The nanobody covers a helical surface of an ACT domain-containing protein from Entotheonella, where a small hydrophobic patch is bordered by acidic side chains. Every structure and effect on binding described here is computed, not measured.

Target sequence: MSCILRIILNSVNSLDEFKSIFSDNNIEIRHLNSDKSKYVILLEFNENIILDTLESYIEANQSDIISYRFIISIDTEYDTRIIDVPDNVVEAIRRLGGDVRFKYTFIDEDMDEDMDES

Starting nanobody: QVQLVESGGGSVQAGGSLRLSCAASGVGNNVLREGWFRQAPGKQREFVAAILVKVGYPYYADSVKGRFTITRDNAKNTMYLQMDSLKPEDTAVYYCNATVRFPGGRPENYWGQGTQVTVSS

A model of the two together, with the target as the first chain:
């Protein structure tokens, strides 16, 4: 299970600010595929995220943020699964709001072995 | 009613130091971010340094990291930029900027009038 915060921005200044503040975090940055004037930040959400700093960044850049979303990715060998969302992720969702998306990927051990040989 | 007043600009030889101040009035406890931008003749205005005020988190442009230090006295609503190891390329007009959100409003940007910094070889 992994958690990513996706932020969409329309300002290079807000993007550069994000890079400066979160330089020690795991981030990926690209243009939005459907509109190259917009930027996409993918921030890996882990124990090193300081929520007060992230919240302050979002508040100060509210006019440049188009949207943000938590993406919780789950890989499983089963057709059903119970997961526990980490407490810091639950707190982040509660404090920041925004959309939450669950991404489910079924992994078959036999299928994975065949795909690796391909 | 929001006013930002810069002070501390001047002329200095390369390797020297200057300290800029920005006094904010009419802002109360509503400042989200405060910082410095600069503009040299014939160039676009560029970011220098800023603070996320609620958390006290400073950040810097790569060109000034390690040489400039930004601090804020929250009780006085006054921000400072300590500029050390100055280079001729630091010559510019320096502008104070604040992002302020009053209750019920949207964040808005305010600017000072600028203060000249000149660094001679």
């Amino acid at each position: 299970m992994s958690c990513i915060l996706r932020i969409i921005l329309n300002s290079v200044n807000s993007l550069d600010e994000f890079k400066s503040i979160f330089s020690d975090n795991n981030i990926e940055i690209r243009h939005l595929n459907s509109d190259k004037s917009k930027y996409v930040i993918l921030l890996e959400f882990n124990e090193n995220i300081i929520l007060d700093t992230l919240e302050s960044y979002i508040e100060a850049n509210q006019s440049d943020i188009i949207s943000y979303r938590f993406i919780i990715s789950i890989d499983t060998e089963y057709d059903t699964r119970i997961i526990d969302v980490p407490d810091n992720v639950v707190e982040a969702i509660r404090r920041l709001g925004g959309d939450v998306r669950f991404k489910y990927t079924f992994i078959d051990e036999d299928m994975d072995e065949d795909m690796d040989e391909s | 009613q929001v006013q930002l007043v810069e002070s501390g600009g001047g002329s200095v030889q390369a390797g020297g130091s200057l300290r800029l101040s920005c006094a904010a009035s009419g802002v109360g406890n509503n400042v989200l971010r405060e910082g410095w931008f600069r503009q040299a003749p014939g160039k676009q205005r560029e970011f220098v340094a800023a603070i996320l005020v609620k958390v006290g988190y400073p950040y810097y442009a790569d060109s000034v990291k390690g040489r400039f230090t930004i601090t804020r006295d929250n009780a006085k609503n006054t921000m400072y930029l300590q500029m050390d190891s100055l280079k001729p390329e630091d010559t510019a007009v320096y502008y104070c900027n604040a992002t302020v959100r009053f209750p019920g409003g949207r964040p808005e940007n305010y600017w000072g009038q600028g203060t000249q910094v000149t660094v001679s070889s």

Each chain is numbered sequentially, without an antibody scheme. Initially, CDR2 lies across target Ile21, Ser56 and Tyr57, while CDR1 and CDR3 converge near target Glu59 and Ala60. Each variant is made from the best design so far, termed the parent sequence.

Against the parent sequence, the L52T/T99E variant loses heavily on predicted affinity. Binder Leu52 in CDR2 rests on target Ile21, Ser56 and Tyr57, and Thr99 in CDR3 grazes target Ala60. The variant cannot be placed reliably, perhaps because it gives up hydrophobic surface while bringing a negative charge toward an acidic site.

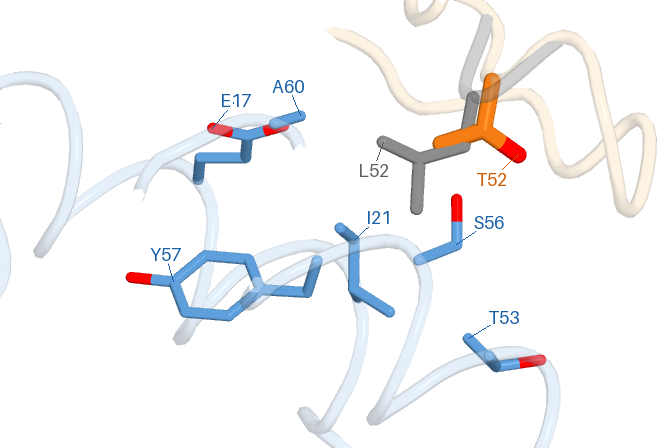
L52T overlaid on the parent pose, with the old side chain gray, the new one orange, and target residues including Ile21, Ser56 and Tyr57 blue. In every panel, a dashed line is a polar contact in that particular model; the text follows the consensus of the predictions, so the two can differ.

Binding affinity following K54Y is predicted to be lower. Lys54 in CDR2 forms a salt bridge with target Glu59, whereas tyrosine only brushes target Ser56. The ring apparently offers too little to replace the charge pair.

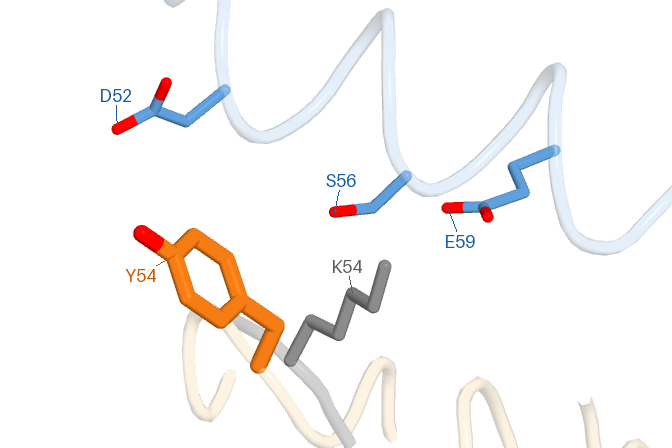
K54Y beside target Asp52, Ser56 and Glu59.

In comparison to the parent sequence, the binder carrying L32F shows a large loss of predicted affinity. Leu32 in CDR1 sits against target Glu59 and Ala60, and with phenylalanine no dependable binding mode emerges. Since both side chains are hydrophobic, the bulk and rigidity of the ring are the likely difficulty.

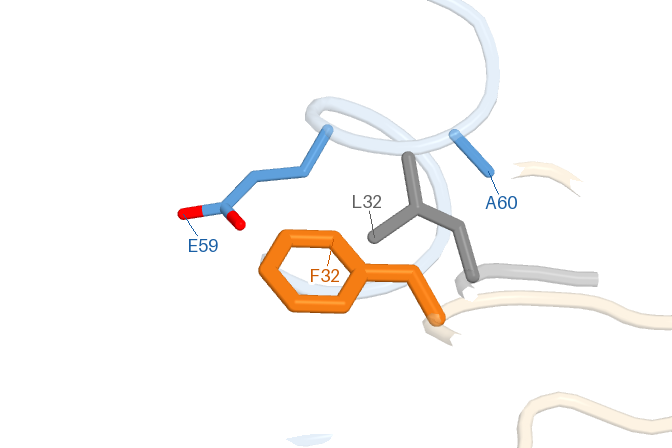
L32F beside target Glu59 and Ala60.

Were the binder to take on R33E, L52Y and R101T, the expected result would be a severe loss of binding. Arg33 in CDR1 pairs with target Glu17 and hydrogen-bonds to Asn61, while Arg101 in CDR3 does the same with target Glu59 and Gln62. The variant's pose is uncertain, but removing both positive charges and crowding the patch beneath binder Leu52 could each contribute.

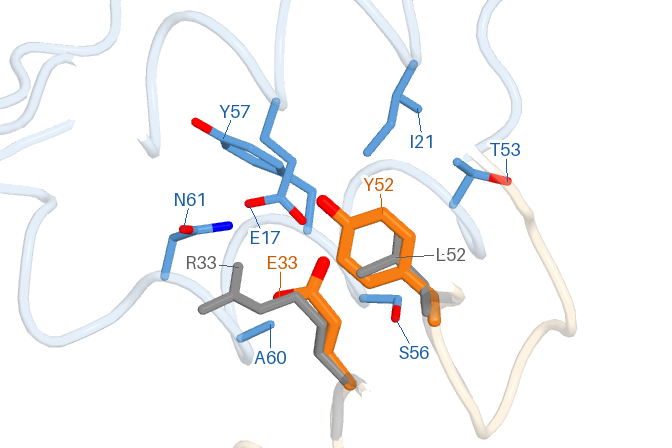
L52Y and R33E overlaid on the parent pose, near target Glu17, Ile21, Ser56 and Asn61.

V55F renders the binder far less potent in its modelled binding. Phenylalanine keeps this CDR2 position against target Asp52, but binder Leu52 loses target Tyr57, and binder Lys54 loses its salt bridge to target Glu59. The larger side chain seems to unseat its neighbours in the loop.

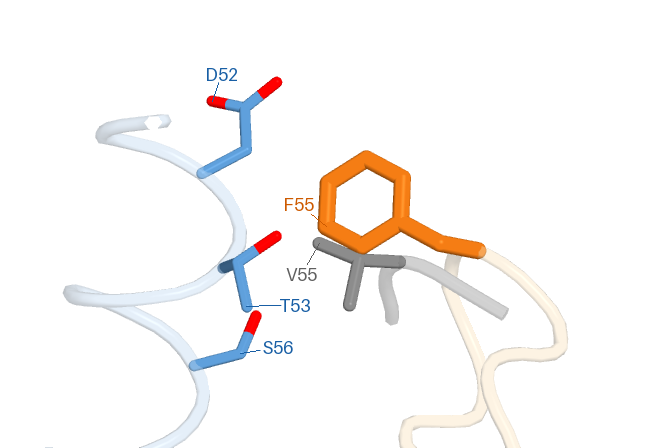
V55F beside target Asp52, Thr53 and Ser56.

Against the parent sequence, the L52T/K54N/Y59H variant loses substantially on computed affinity. Binder Tyr59 ordinarily spans target Glu17, Ser20 and Ile21, adding to the packing of Leu52 and the salt bridge of Lys54 in the same loop. No convincing complex is obtained, plausibly because CDR2 surrenders both surface and charge.

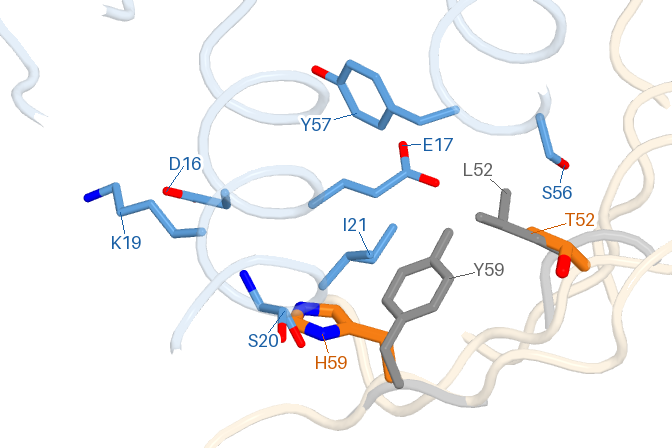
Y59H and L52T overlaid on the parent pose, near target Glu17, Ser20, Ile21 and Ser56.

Predicted affinity following L32Y, K54R and V55L turns out much lower. In the parent, binder Leu32 and Lys54 both meet target Glu59, and binder Val55 touches target Asp52. Charge is preserved but all three side chains grow, which suggests crowding, although the new pose is too uncertain to show it.

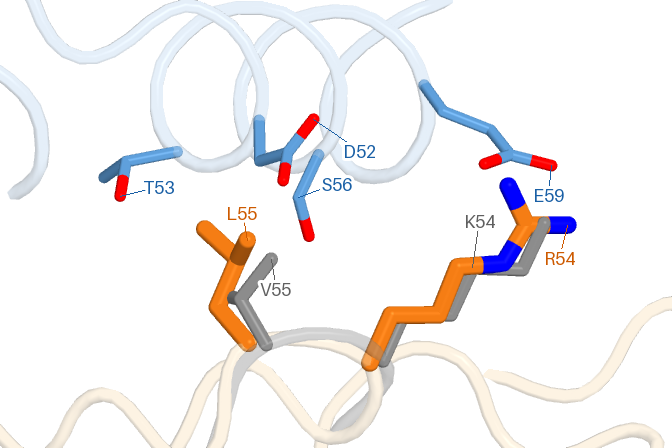
V55L and K54R overlaid on the parent pose, near target Asp52, Thr53, Ser56 and Glu59.

Compared with the parent sequence, the binder carrying R33N and T99D shows a steep fall in expected affinity. Asparagine cannot reproduce the salt bridge from binder Arg33 to target Glu17, and aspartate puts a charge where threonine skims target Ala60. Both changes make the binder more negative, which may explain why it finds no settled position on this acidic surface.

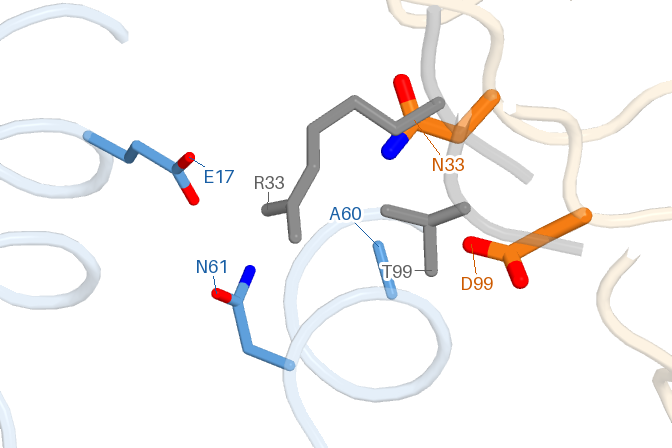
R33N and T99D beside target Glu17, Ala60 and Asn61.

Were the binder to adopt Y57G, Y59L and R101W, the predicted result would be a large loss of binding. Both CDR2 tyrosines lie against target Ile21, with binder Tyr57 also hydrogen-bonding to its backbone. The variant removes these rings along with the arginine that pairs with target Glu59. It has no trustworthy pose, and the three effects cannot be separated.

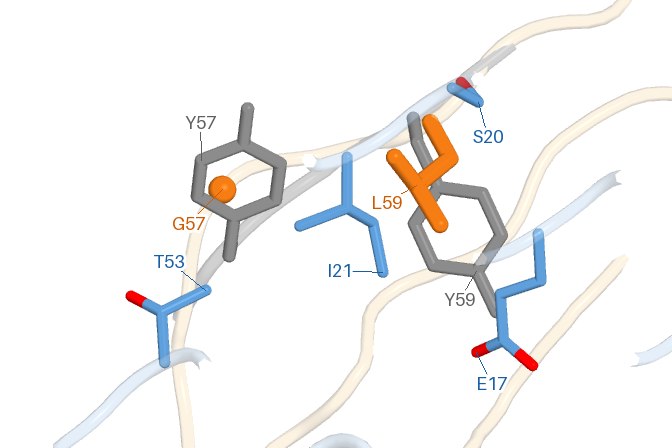
Y59L and Y57G overlaid on the parent pose, near target Glu17, Ser20, Ile21 and Thr53.

T99A renders the binder more potent in its predicted binding, and the change enters the parent sequence. Alanine, like threonine, makes only glancing contact with target Ala60, and binder Arg33 ceases to rest on that residue, so the contacts do not explain the gain. One possibility is that a polar hydroxyl is poorly accommodated beside the target's methyl group.

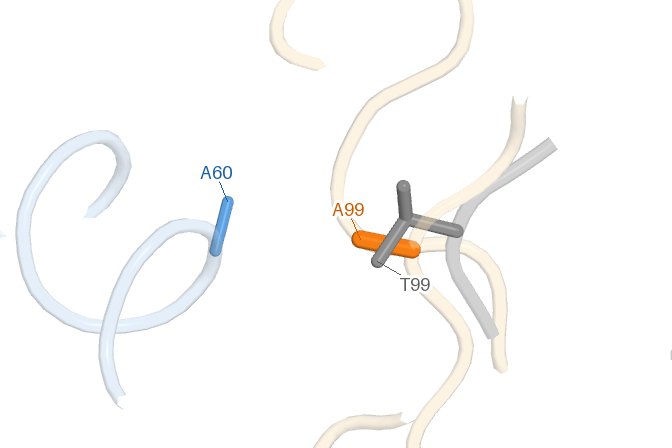
T99A beside target Ala60.

Against this new parent sequence, the L32M/Y57L/Y59R variant loses heavily on modelled affinity. Binder Tyr59 now hydrogen-bonds to target Glu17 as well as covering Ser20 and Ile21, and a flexible arginine may replace its ring poorly despite a complementary charge. With no reliable pose, the changes to binder Leu32 and Tyr57, over target Ala60 and Ile21 respectively, remain possible causes too.

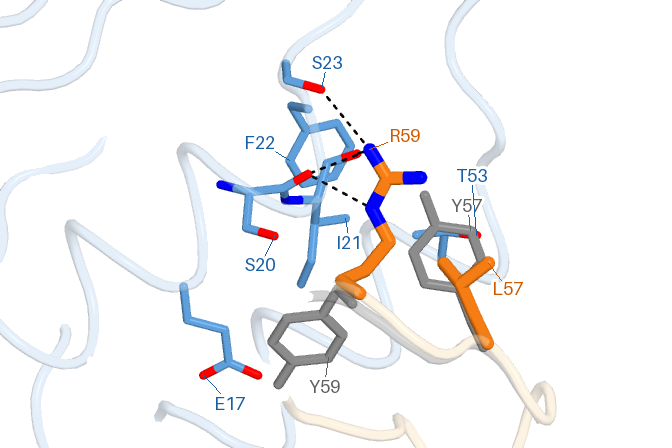
Y59R and Y57L beside target Glu17, Ser20, Ile21 and Thr53.

Computed affinity following A99V and G105Q turns out essentially unchanged, and neither change is kept. Valine sits more fully against target Ala60, while CDR3 position 105 has no lasting contact before or after. Framework Arg45 and Phe47 gain backbone hydrogen bonds to target Asn13, but binder Tyr57 leaves target Thr53. Valine is about the size of threonine, so its tolerance hints that polarity matters more than size at position 99.

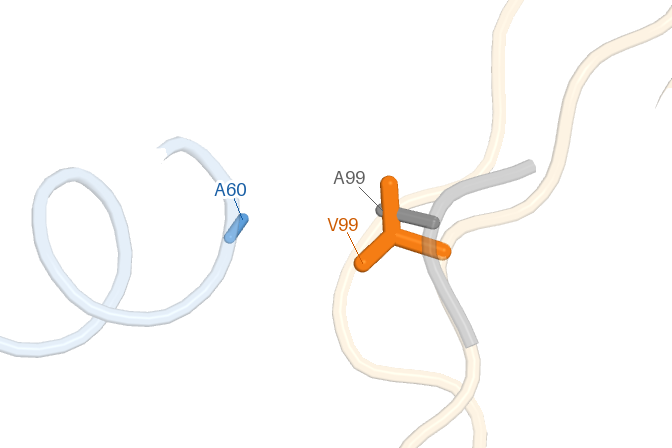
A99V beside target Ala60.

In comparison to the parent sequence, the binder carrying L32V and E34Q shows a gain in predicted affinity, and both changes are carried forward. The shorter valine keeps target Glu59 and Ala60 and adds Ser56. CDR1 position 34 makes no steady contact in either form, though neutralising it may ease repulsion from the acidic target. The framework bonds to target Asn13 appear here too, while binder Arg33 loses its bond to target Asn61. Neither change can be credited alone.

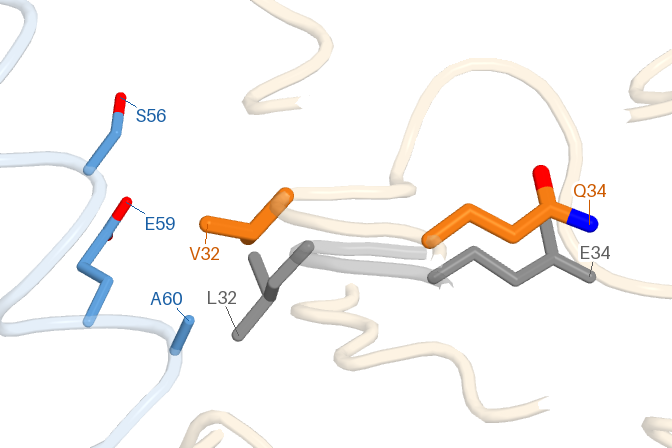
L32V and E34Q beside target Ser56, Glu59 and Ala60.

Were the binder to take on V32L, Q34M and A99T, the expected result would be a loss of binding. Binder Leu32 gives up target Ser56, Met34 makes no persistent contact, and Thr99 stays against target Ala60. Some original contacts return, but binder Leu52 and Pro107 part from target Thr53 and Glu59 respectively. An uncharged position 34 thus seems insufficient, at least as methionine, when the other two positions revert.

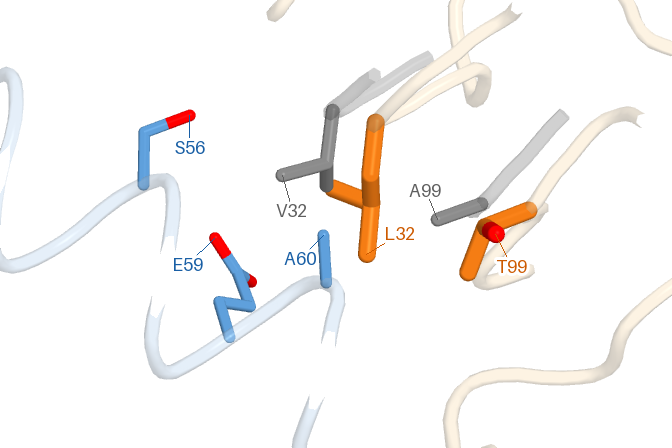
V32L and A99T beside target Ser56, Glu59 and Ala60.

Together, L52Q, R101K and N109F render the binder less potent in its modelled binding. Binder Gln52 hydrogen-bonds to the backbone of target Thr53 but abandons Ile21, and binder Lys101 touches target Glu59 without arginine's salt bridge. In CDR3, Phe109 exchanges a hydrogen bond to the backbone of target Ala60 for packing against Ala60 and Asn61. The framework bonds to target Asn13 also disappear, and the new contacts apparently fail to compensate.

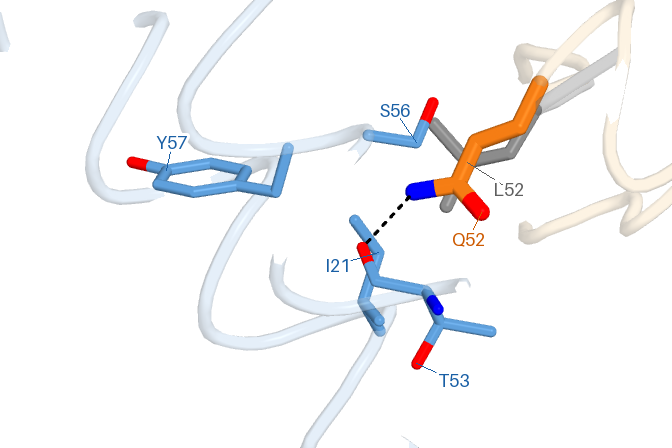
L52Q beside target Ile21, Thr53, Ser56 and Tyr57.

Against the parent sequence, the N30D/Y57L/G105Q variant wins on predicted affinity and is retained. Binder Leu57 lacks tyrosine's hydrogen bond to the backbone of target Ile21, and only lightly touches that residue and Thr53. Binder positions 30, in CDR1, and 105 remain without steady contacts, and Val32 loses target Ala60. The contacts therefore leave this gain unexplained, and it belongs to the combination.

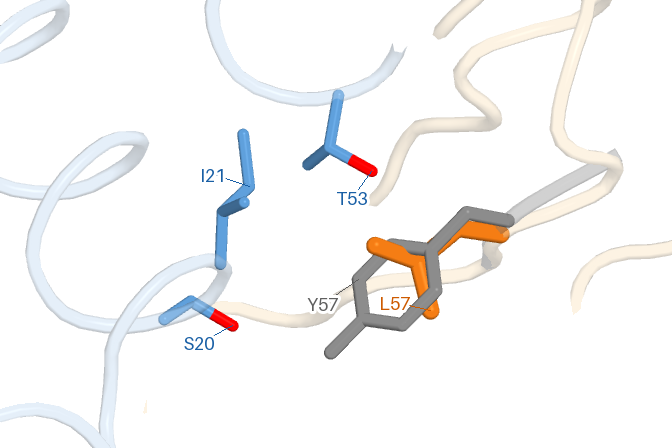
Y57L beside target Ser20, Ile21 and Thr53.

This variant is the best overall. It carries N30D, L32V, E34Q, Y57L, T99A and G105Q, and is predicted to bind far better than the starting nanobody, through a confidently modelled interface.

Final sequence: QVQLVESGGGSVQAGGSLRLSCAASGVGNDVVRQGWFRQAPGKQREFVAAILVKVGLPYYADSVKGRFTITRDNAKNTMYLQMDSLKPEDTAVYYCNAAVRFPGQRPENYWGQGTQVTVSS

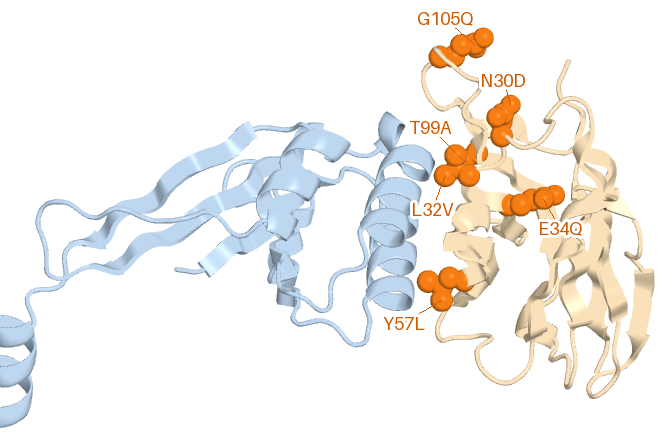
The final complex, with the target pale blue, the binder pale orange and the side chains that differ from the start shown as orange spheres.

The predictions favour a binder that meets this target with compact hydrophobic residues surrounded by positive charges. Binder Leu52 and the ring of Tyr59 cover target Ile21, while small nonpolar side chains at binder positions 32, 55 and 99 fit along the helix running from target Asp52 to Ala60. Binder Arg33, Lys54 and Arg101 form salt bridges with target Glu17, Asp52 and Glu59 respectively, although the lysine, having changed partners, lies near the like charge of target Arg95. Hydrogen bonds involving backbone atoms join binder Arg45 and Phe47 to target Asn13, binder Tyr60 to target Ser20, and binder Asn109 to target Ala60. Binder position 57 need not be aromatic.

The clearest predicted penalties are for aromatic rings at binder positions 32, 54 and 55. Combined changes also argue, less directly, against polar residues at 52, acids at 99 and replacement of Arg33, Tyr59 or Arg101. Added negative charge appears unwelcome within the interface, but can be tolerated outside it, as at binder position 30.